# Nanobody substitutions against MED31

The target is Mediator of RNA polymerase II transcription subunit 31 (MED31).

Target sequence: MAAAVAMETDDAGNRLRFQLELEFVQCLANPNYLNFLAQRGYFKDKAFVNYLKYLLYWKEPEYAKYLKYPQCLHMLELLQYEHFRKELVNAQCAKFIDEQQILHWQHYSRKRMRLQQALAEQQQQNNASGK

Starting nanobody, numbered sequentially along the chain: QVQLQESGGGLVQAGGSLRLSCAASGSSFIVLKYGWYRQAPGKQRELVAAISIAGSTYYANSVKGRFTISRDNAANTVYLQMNSLKPEDTAVYYCNVYVPGRPPSYEEYWGQGTQVTVSS

In silico complex, binder last:
């Protein structure tokens, strides 16, 4: 645990857990990653499904404020349904979700007509302008 | 249970290159973070490089610009490309993984290590 040792205090384990969970929960916004998880059988593992239920605490405002990709919470809610998890095996499901997310963002307010700025700021944090 | 198999170590002249690999295997699991650590004789084990599930990387100052960490999620494998090797890079290199445990915990696993020896 040398990475945790570089930051190690009584709180080092909690900070590591927070960092690991923050990065993982945001990966759930990526439909292709969800398809990957489904094809590898992760959603058939009861312990993993229980872990997804545990991550719902990221919906609380004090945790949600750290999310660069808040759409991950919508995906996390959908992942609580077995029929959604089963559909994710099909790569066309990932493509459909991706298209619906794009359309959803396009429907928002005039402030959301600046959607590309807000999405670009969020996308620049993870995709980096120039990825 | 996750099992780790390192490979790619060996003897190399200063200025040379090596590529370390670490394959993770076991029952269904997600690797949240890979790390490469090293331990030289008489010294404490130190973190060399890490890569998160989202692709964020960390490098120790002593290896920045010379070492590159990467991960292949389909193969459950992490790599450490080590260029411009120096005698002070001589150490046993260990891979390390973090996976989800019983919530809210995580589990950490270590490899057996692979020797890297850099001669002058």
């Amino acid at each position: 645990m040398a990475a945790a040792v570089a930051m190690e205090t009584d709180d080092a384990g909690n900070r590591l857990r927070f960092q690991l969970e923050l990065e993982f929960v945001q990966c759930l916004a990526n439909p292709n990653y969800l398809n990957f998880l489904a094809q590898r059988g992760y959603f058939k593992d009861k312990a993993f499904v229980n872990y997804l239920k545990y991550l719902l605490y990221w919906k609380e405002p004090e945790y949600a404020k750290y999310l660069k990709y808040p759409q991950c919470l919508h995906m996390l809610e959908l992942l609580q349904y077995e029929h959604f998890r089963k559909e994710l095996v099909n790569a066309q499901c990932a493509k459909f979700i991706d298209e619906q997310q794009i359309l959803h963002w396009q429907h928002y307010s005039r402030k959301r007509m600046r959607l590309q700025q807000a999405l670009a700021e969020q996308q620049q944090q993870n995709n980096a302008s120039g990825k | 249970q996750v099992q780790l198999q390192e490979s790619g170590g060996g003897l190399v002249q200063a200025g040379g290159s090596l590529r370390l690999s670490c394959a993770a295997s076991g029952s269904s699991f997600i690797v949240l973070k890979y790390g490469w650590y090293r331990q030289a004789p008489g010294k404490q084990r130190e973190l060399v490089a890490a890569i998160s599930i989202a692709g964020s990387t960390y490098y120790a100052n002593s290896v920045k610009g010379r070492f590159t960490i990467s991960r292949d999620n389909a193969a459950n494998t992490v790599y450490l490309q080590m260029n411009s090797l120096k005698p002070e890079d001589t150490a046993v290199y260990y891979c390390n993984v973090y996976v989800p445990g019983r919530p809210p915990s995580y589990e950490e696993y270590w490899g057996q290590g692979t020797q890297v020896t850099v001669s002058s």

All structures and binding effects here are computed rather than measured, so they may be mistaken.

## Around target L20, E23 and F24

With the starting nanobody as the reference, what does I30F+Y98F do? It is expected to reduce affinity sharply. In CDR1, I30 rests against target F24, Y42 and F48, while Y98 in CDR3 covers target L16 and L20. One substitution adds bulk and the other removes a hydroxyl. The design has no reliable placement on the target, and either change could be responsible.

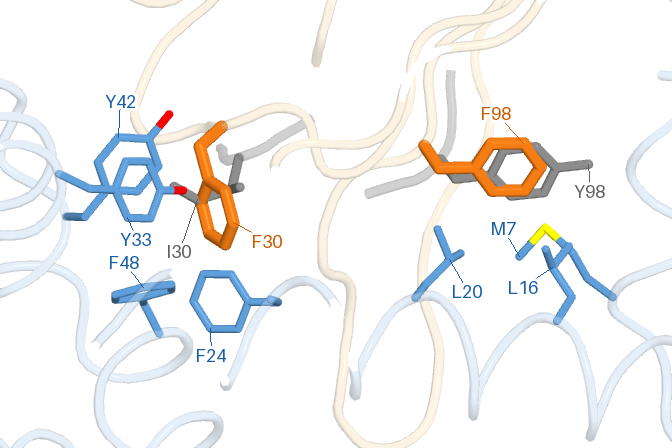
I30F+Y98F near target L16, L20, F24, Y42 and F48, with old side chains gray, new ones orange and target residues blue. In every panel, a dashed line is a polar contact in that particular model; the text counts only contacts that most of the models share.

How does S28D+S52N fare? Binding is predicted to diminish greatly. S28 in CDR1 only grazes target Y42 and D45, and S52 in CDR2 hydrogen-bonds to target E23. An aspartate might be repelled by target D45, and asparagine might crowd E23, but the new pose is too uncertain to tell.

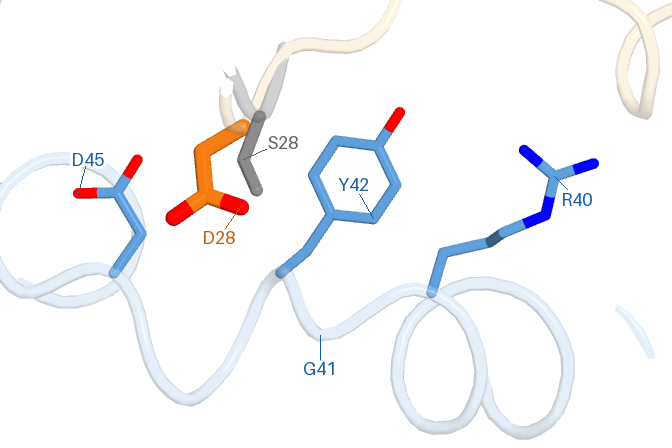
S28D, laid onto the reference pose, near target R40, Y42 and D45.

What follows from I53Q+Y98K? The pair is expected to reduce affinity severely, with no dependable pose. I53 in CDR2 lies against target E23, F24 and C27, and Y98 against the target's leucines. Burying an amide or a charge on these largely nonpolar surfaces probably costs hydration with little in return.

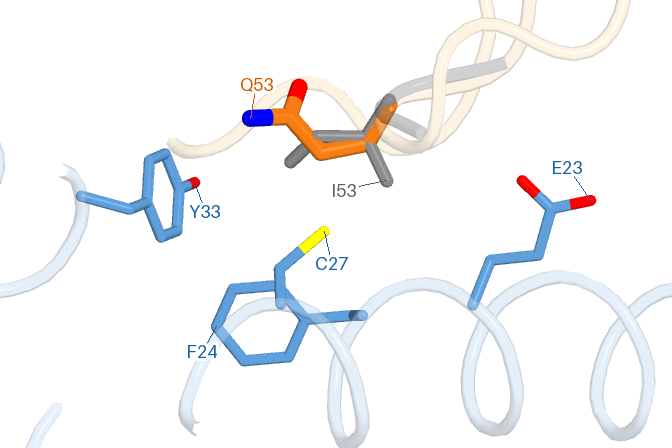
I53Q, laid onto the reference pose, near target E23, F24, C27 and Y33.

And S28D+Y98Q? This design is predicted to diminish binding heavily. It repeats the acid near target D45 and replaces the ring over target L16 and L20 with a flexible amide. No clear docking emerges. S28D has now appeared with different partners, but either partner could be harmful by itself.

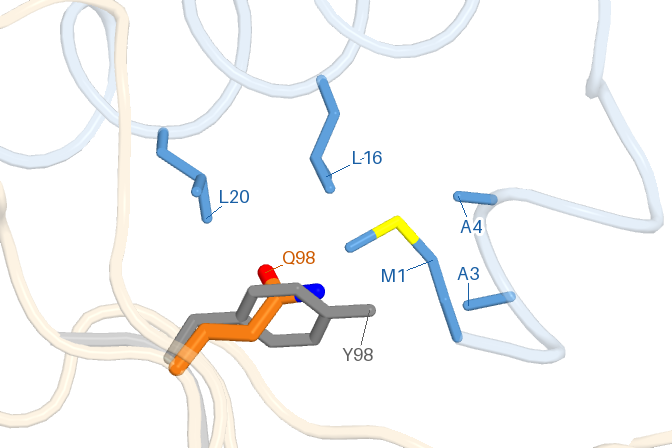
Y98Q, laid onto the reference pose, near target L16 and L20.

Where does L32D+Y98F lead? Affinity is expected to be much reduced, and the binding position is unresolved. L32 in CDR1 nestles against target L20 and F24, a poor setting for a carboxylate. That offers a plausible cause, and leaves open whether Y98 needs its hydroxyl.

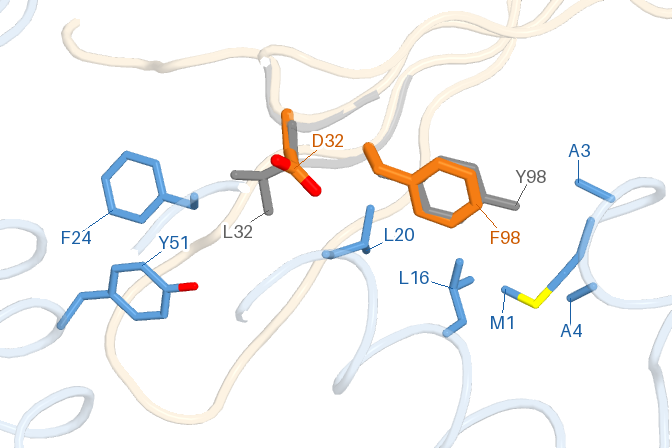
L32D+Y98F, laid onto the reference pose, near target L16, L20 and F24.

## Along the target helix from L16 to E23

What is the effect of A54K+Y106W? It is predicted to diminish binding sharply. The nanobody's A54 touches target E23, and Y106 in CDR3 lies across target L16, R17 and L20. Lysine could in principle pair with E23 and tryptophan could cover more surface, yet no credible complex forms. The larger side chains may not fit.

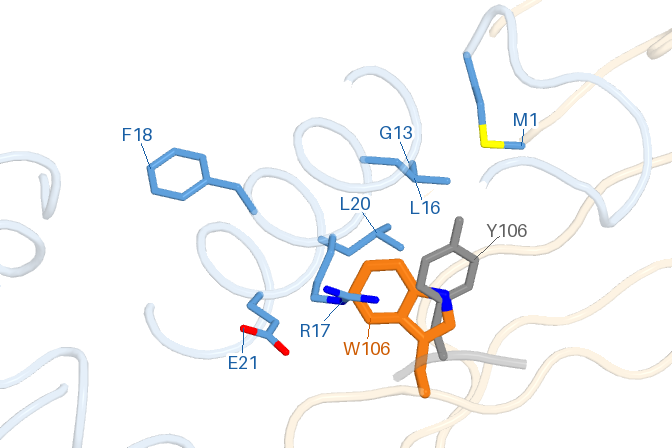
Y106W near target L16, R17, L20 and E21.

How does L32E+S52L compare with the reference? It is expected to reduce affinity, though less drastically than the preceding designs. The pose is again uncertain. Glutamate brings charge to the contact with target L20 and F24, and leucine cannot make the side-chain hydrogen bond that S52 offers target E23.

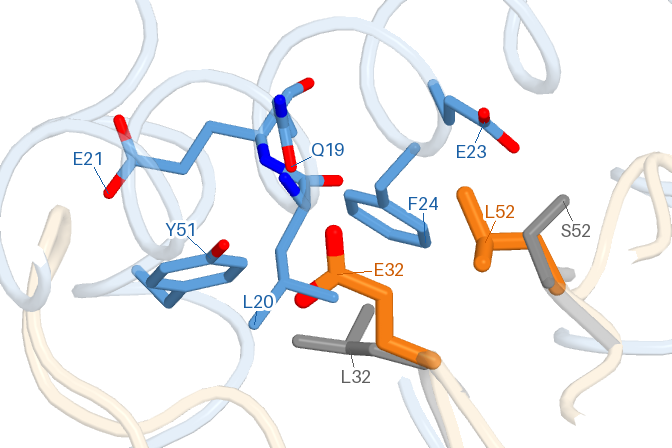
L32E+S52L, laid onto the reference pose, near target L20, E23 and F24.

What about S28N+P100V? Binding is predicted to be greatly diminished. S28 sits at the edge of the interface, and P100 in CDR3 meets target Y51. Valine keeps that position nonpolar but releases proline's hold on the backbone. With no trustworthy new pose, the contacts do not explain the loss.

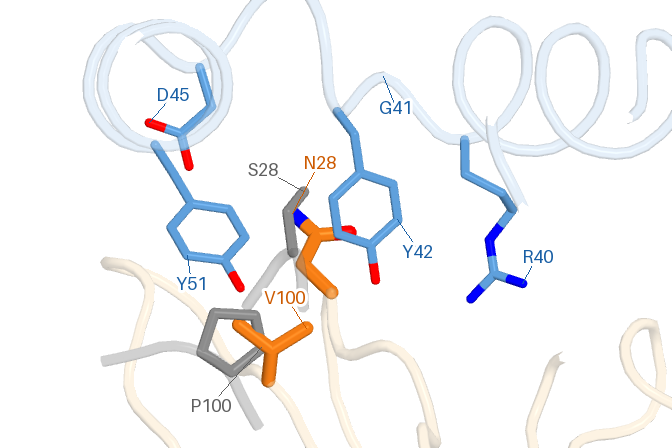
S28N+P100V near target Y42, D45 and Y51.

What happens with L32I+Y106F? A large reduction in affinity is expected, and the design finds no settled position. Isoleucine moves a branch toward the backbone beside target L20 and F24, while phenylalanine removes a hydroxyl from the ring against target L16, R17 and L20. Both are conservative changes, which suggests that at least one site is sensitive to fine detail.

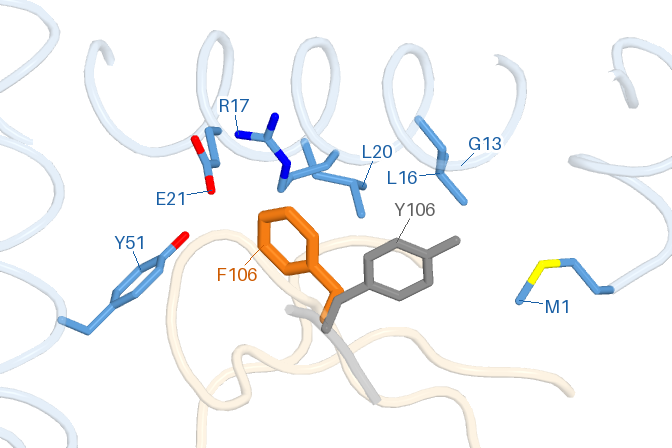
Y106F, laid onto the reference pose, near target L16, R17, L20 and E21.

How does S56T+P104M turn out? It is predicted to diminish binding. In CDR2, T56 hydrogen-bonds to target E23, which serine only brushed. In CDR3, M104 reaches target Y63, whereas proline lay against target R17 and Y54.

As the nanobody shifts, I30 meets target A47, N73 hydrogen-bonds to target Y42, and R102 forms a backbone hydrogen bond with target R17. However, Y106 leaves target L16. The gains apparently fail to offset the altered seating of CDR3.

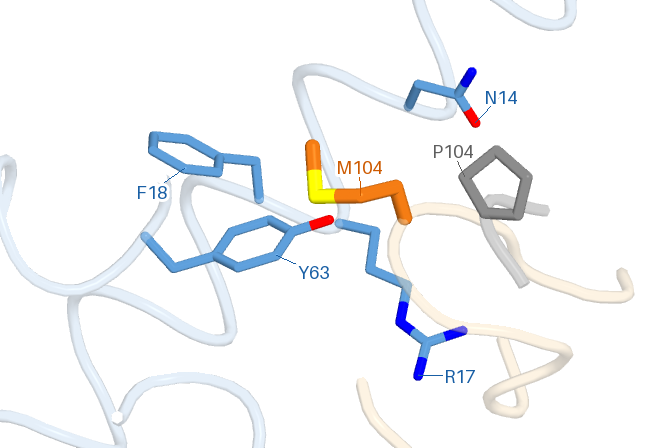
P104M near target R17 and Y63, with the old binder laid onto the new pose.

What comes of Y98R+Y106G? Affinity is expected to be severely reduced, with no convincing pose. Both tyrosines cover target L16 and L20. Exchanging one for a charged chain and removing the other's side chain probably dismantles that hydrophobic contact. The starting nanobody remains the reference.

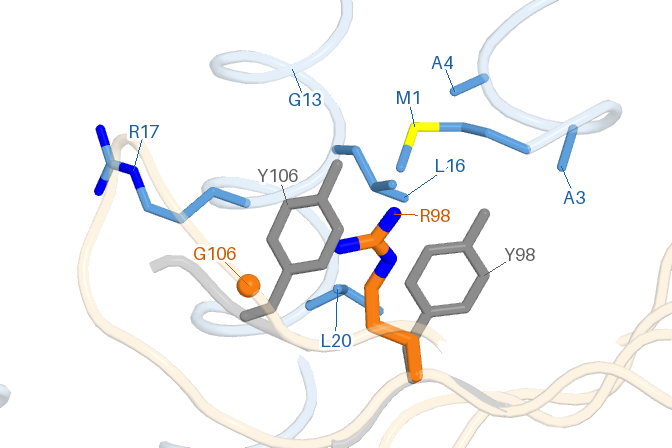
Y98R+Y106G, laid onto the reference pose, near target L16, R17 and L20.

## Target F48, Y51 and the N-terminal stretch

What does F29Y+P100L do? It is predicted to boost binding greatly, and this design becomes the reference. L100 reaches target F48 as well as Y51, which proline already touched. In CDR1, Y29 only skims target Y42, losing the backbone hydrogen bond that F29 made.

The nanobody also repositions. R102 forms a salt bridge with target D45, P104 meets target Y51, and S52 fits more closely against target E23, while P103 leaves target Y54 and Y106 leaves target L16. Leucine may span the aromatic patch better than proline or the shorter valine, although neither substitution is tested alone.

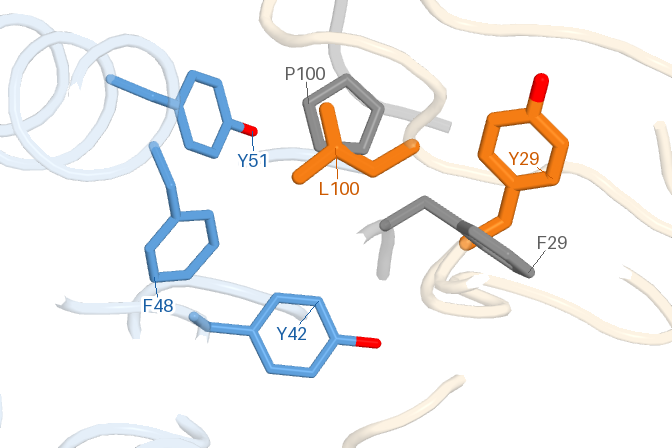
F29Y+P100L near target Y42, F48 and Y51.

On this new reference, how does P103A+Y106N fare? It is expected to reduce affinity steeply. P103 now rests against target A47, F48 and Y51. Y106 touches target M7, R17, L20, E21 and Y51, and hydrogen-bonds to E21 and Y51. The smaller replacements likely cannot fill this space, and the pose becomes unreliable.

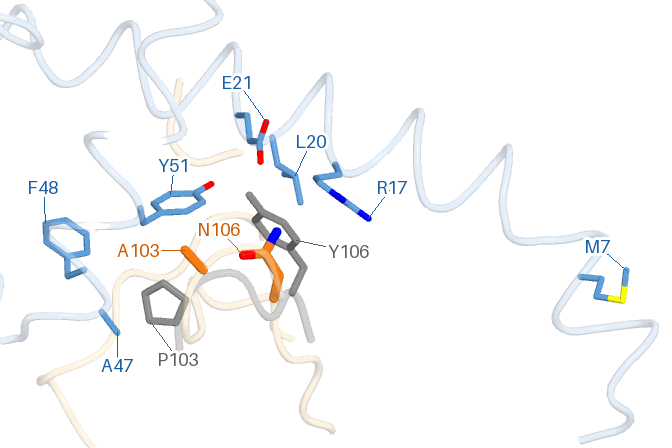
P103A+Y106N near target L20, E21, A47, F48 and Y51.

What is the result of K33R+E108N? Predicted binding is essentially unchanged, so the reference stays. In CDR1, R33 leans on target L20 as lysine did, presumably through its hydrocarbon stem. In CDR3, N108 loses the backbone-to-backbone hydrogen bond between E108 and target V5, suggesting that this link is dispensable.

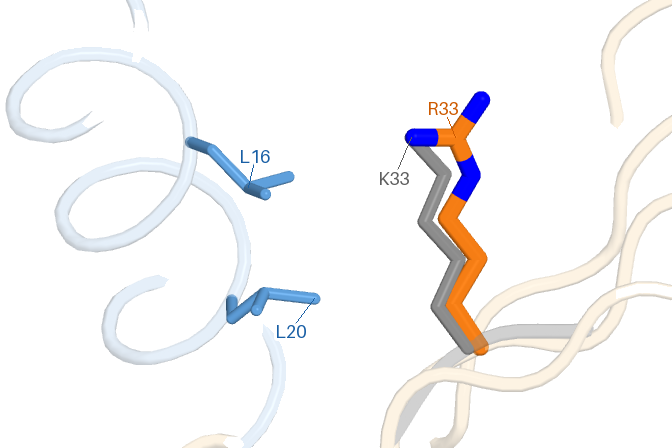
K33R near target L16 and L20.

And Y106H+E108Y? This pair is predicted to diminish binding greatly, leaving no well-defined complex. Histidine is shorter than tyrosine and may miss the hydrogen bonds to target E21 and Y51. The second substitution puts a bulky ring where the nanobody's backbone pairs with target V5.

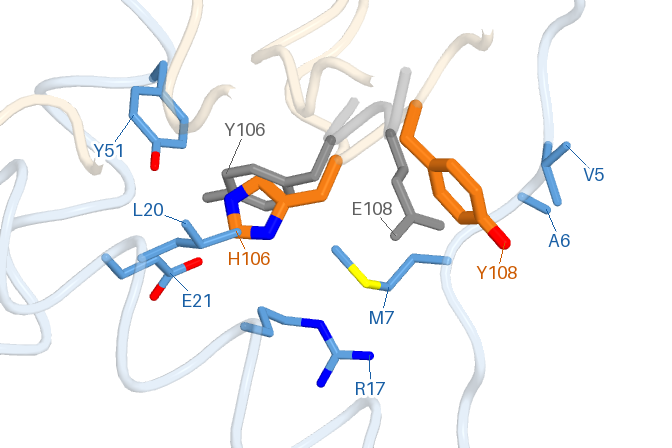
Y106H+E108Y near target V5, M7, L20, E21 and Y51.

What does Y106H+Y109I give? Affinity is expected to be reduced, though less than with the previous pair. H106 keeps target R17 and L20 but loses M7, E21 and Y51, hydrogen bonds included. I109 gives up the CDR3 tyrosine's contact with target A3 and A4. These losses support a role for the reach and hydroxyl of Y106, though position 109 may contribute too.

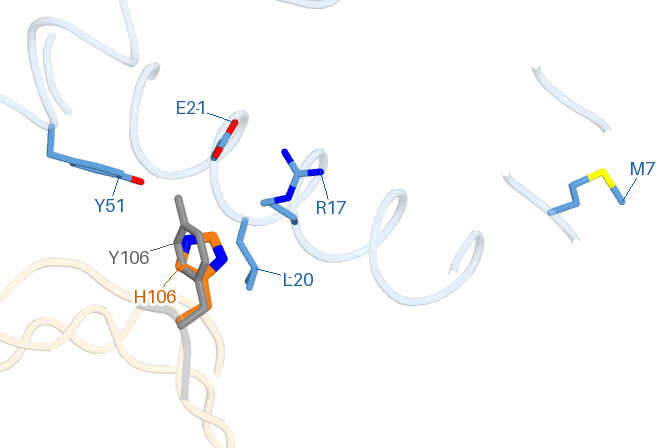
Y106H near target M7, R17, L20, E21 and Y51.

## CDR1 and CDR2 at target L20 and E23

How does K33L+S52G compare? It is expected to enhance affinity, and it becomes the reference, retaining F29Y+P100L. L33 keeps the contact with target L20 without bringing a charge. G52 surrenders serine's hydrogen bond and has little contact with target E23.

In the shifted pose, S28 hydrogen-bonds to target R40, I30 trades target F24 and Y42 for target Y33 and F36, and L32 leaves target L20. Glycine may give CDR2 room to settle, which would also fit the earlier losses with the larger asparagine and leucine. The credit cannot be divided between the two substitutions.

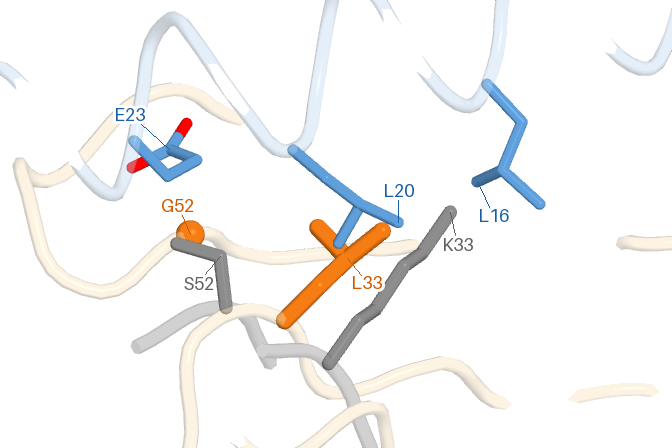
K33L+S52G near target L16, L20 and E23.

What happens with Y29F+A54W? Binding is predicted to diminish sharply. F29 loses tyrosine's faint contact with target F36. W54 keeps alanine's backbone hydrogen bond to target E23 and its contacts with target Q26 and Y69. It adds contact with target E23 and C27, plus hydrogen bonds to target K68 and the E23 backbone.

Elsewhere, I30 loses target L37 and I53 loses target Y33. The large ring may pry these hydrophobic contacts apart, outweighing its local gains, though Y29F could share the blame.

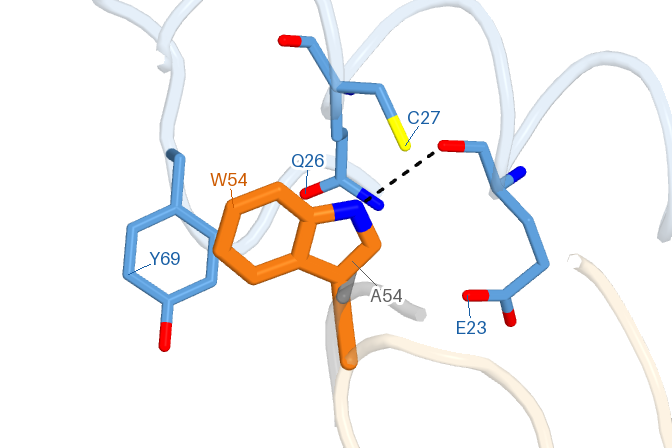
A54W near target E23, Q26, C27 and Y69.

## The whole interface

The best design overall carries F29Y+K33L+S52G+P100L. It has a confidently modelled interface and is expected to enhance affinity greatly over the starting nanobody.

Final sequence: QVQLQESGGGLVQAGGSLRLSCAASGSSYIVLLYGWYRQAPGKQRELVAAIGIAGSTYYANSVKGRFTISRDNAANTVYLQMNSLKPEDTAVYYCNVYVLGRPPSYEEYWGQGTQVTVSS

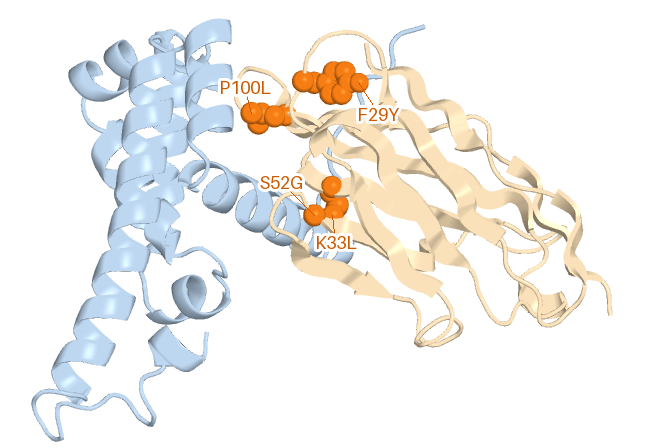
The final complex, with the target pale blue, the nanobody pale orange and side chains that differ from the start as orange spheres.

## What MED31 wants from a binder

The predictions favor nonpolar cover for the target's helical face, bearing in mind that every substitution is tested in a pair. The nanobody's L33 and Y98 cover target L20, with Y98 also reaching L16. L32 and L100 meet target F24, I30 lies against target Y33, F36 and L37, and I53 against target E23, C27 and Y33. Aliphatic side chains suit these positions, apart from the tyrosine at 98.

In CDR3, the models also prefer tyrosine at 106, where it lies against target L20, E21 and Y51 and hydrogen-bonds to Y51. Prolines at 103 and 104 are best kept, with P104 contacting target Y51.

Near target E23, the predictions favor small residues: glycine at 52, alanine at 54 and serine at 56. The backbone at 53 and 54, along with S56, supplies the hydrogen bonds to E23. Serine also suits position 28, beside target R40.

On this evidence, avoid acids at 32, polar replacements at 53 or 98, bulk at 52 or 54, and even close substitutes for Y106. New local contacts do not ensure better predicted binding when hydrophobic contacts are lost elsewhere.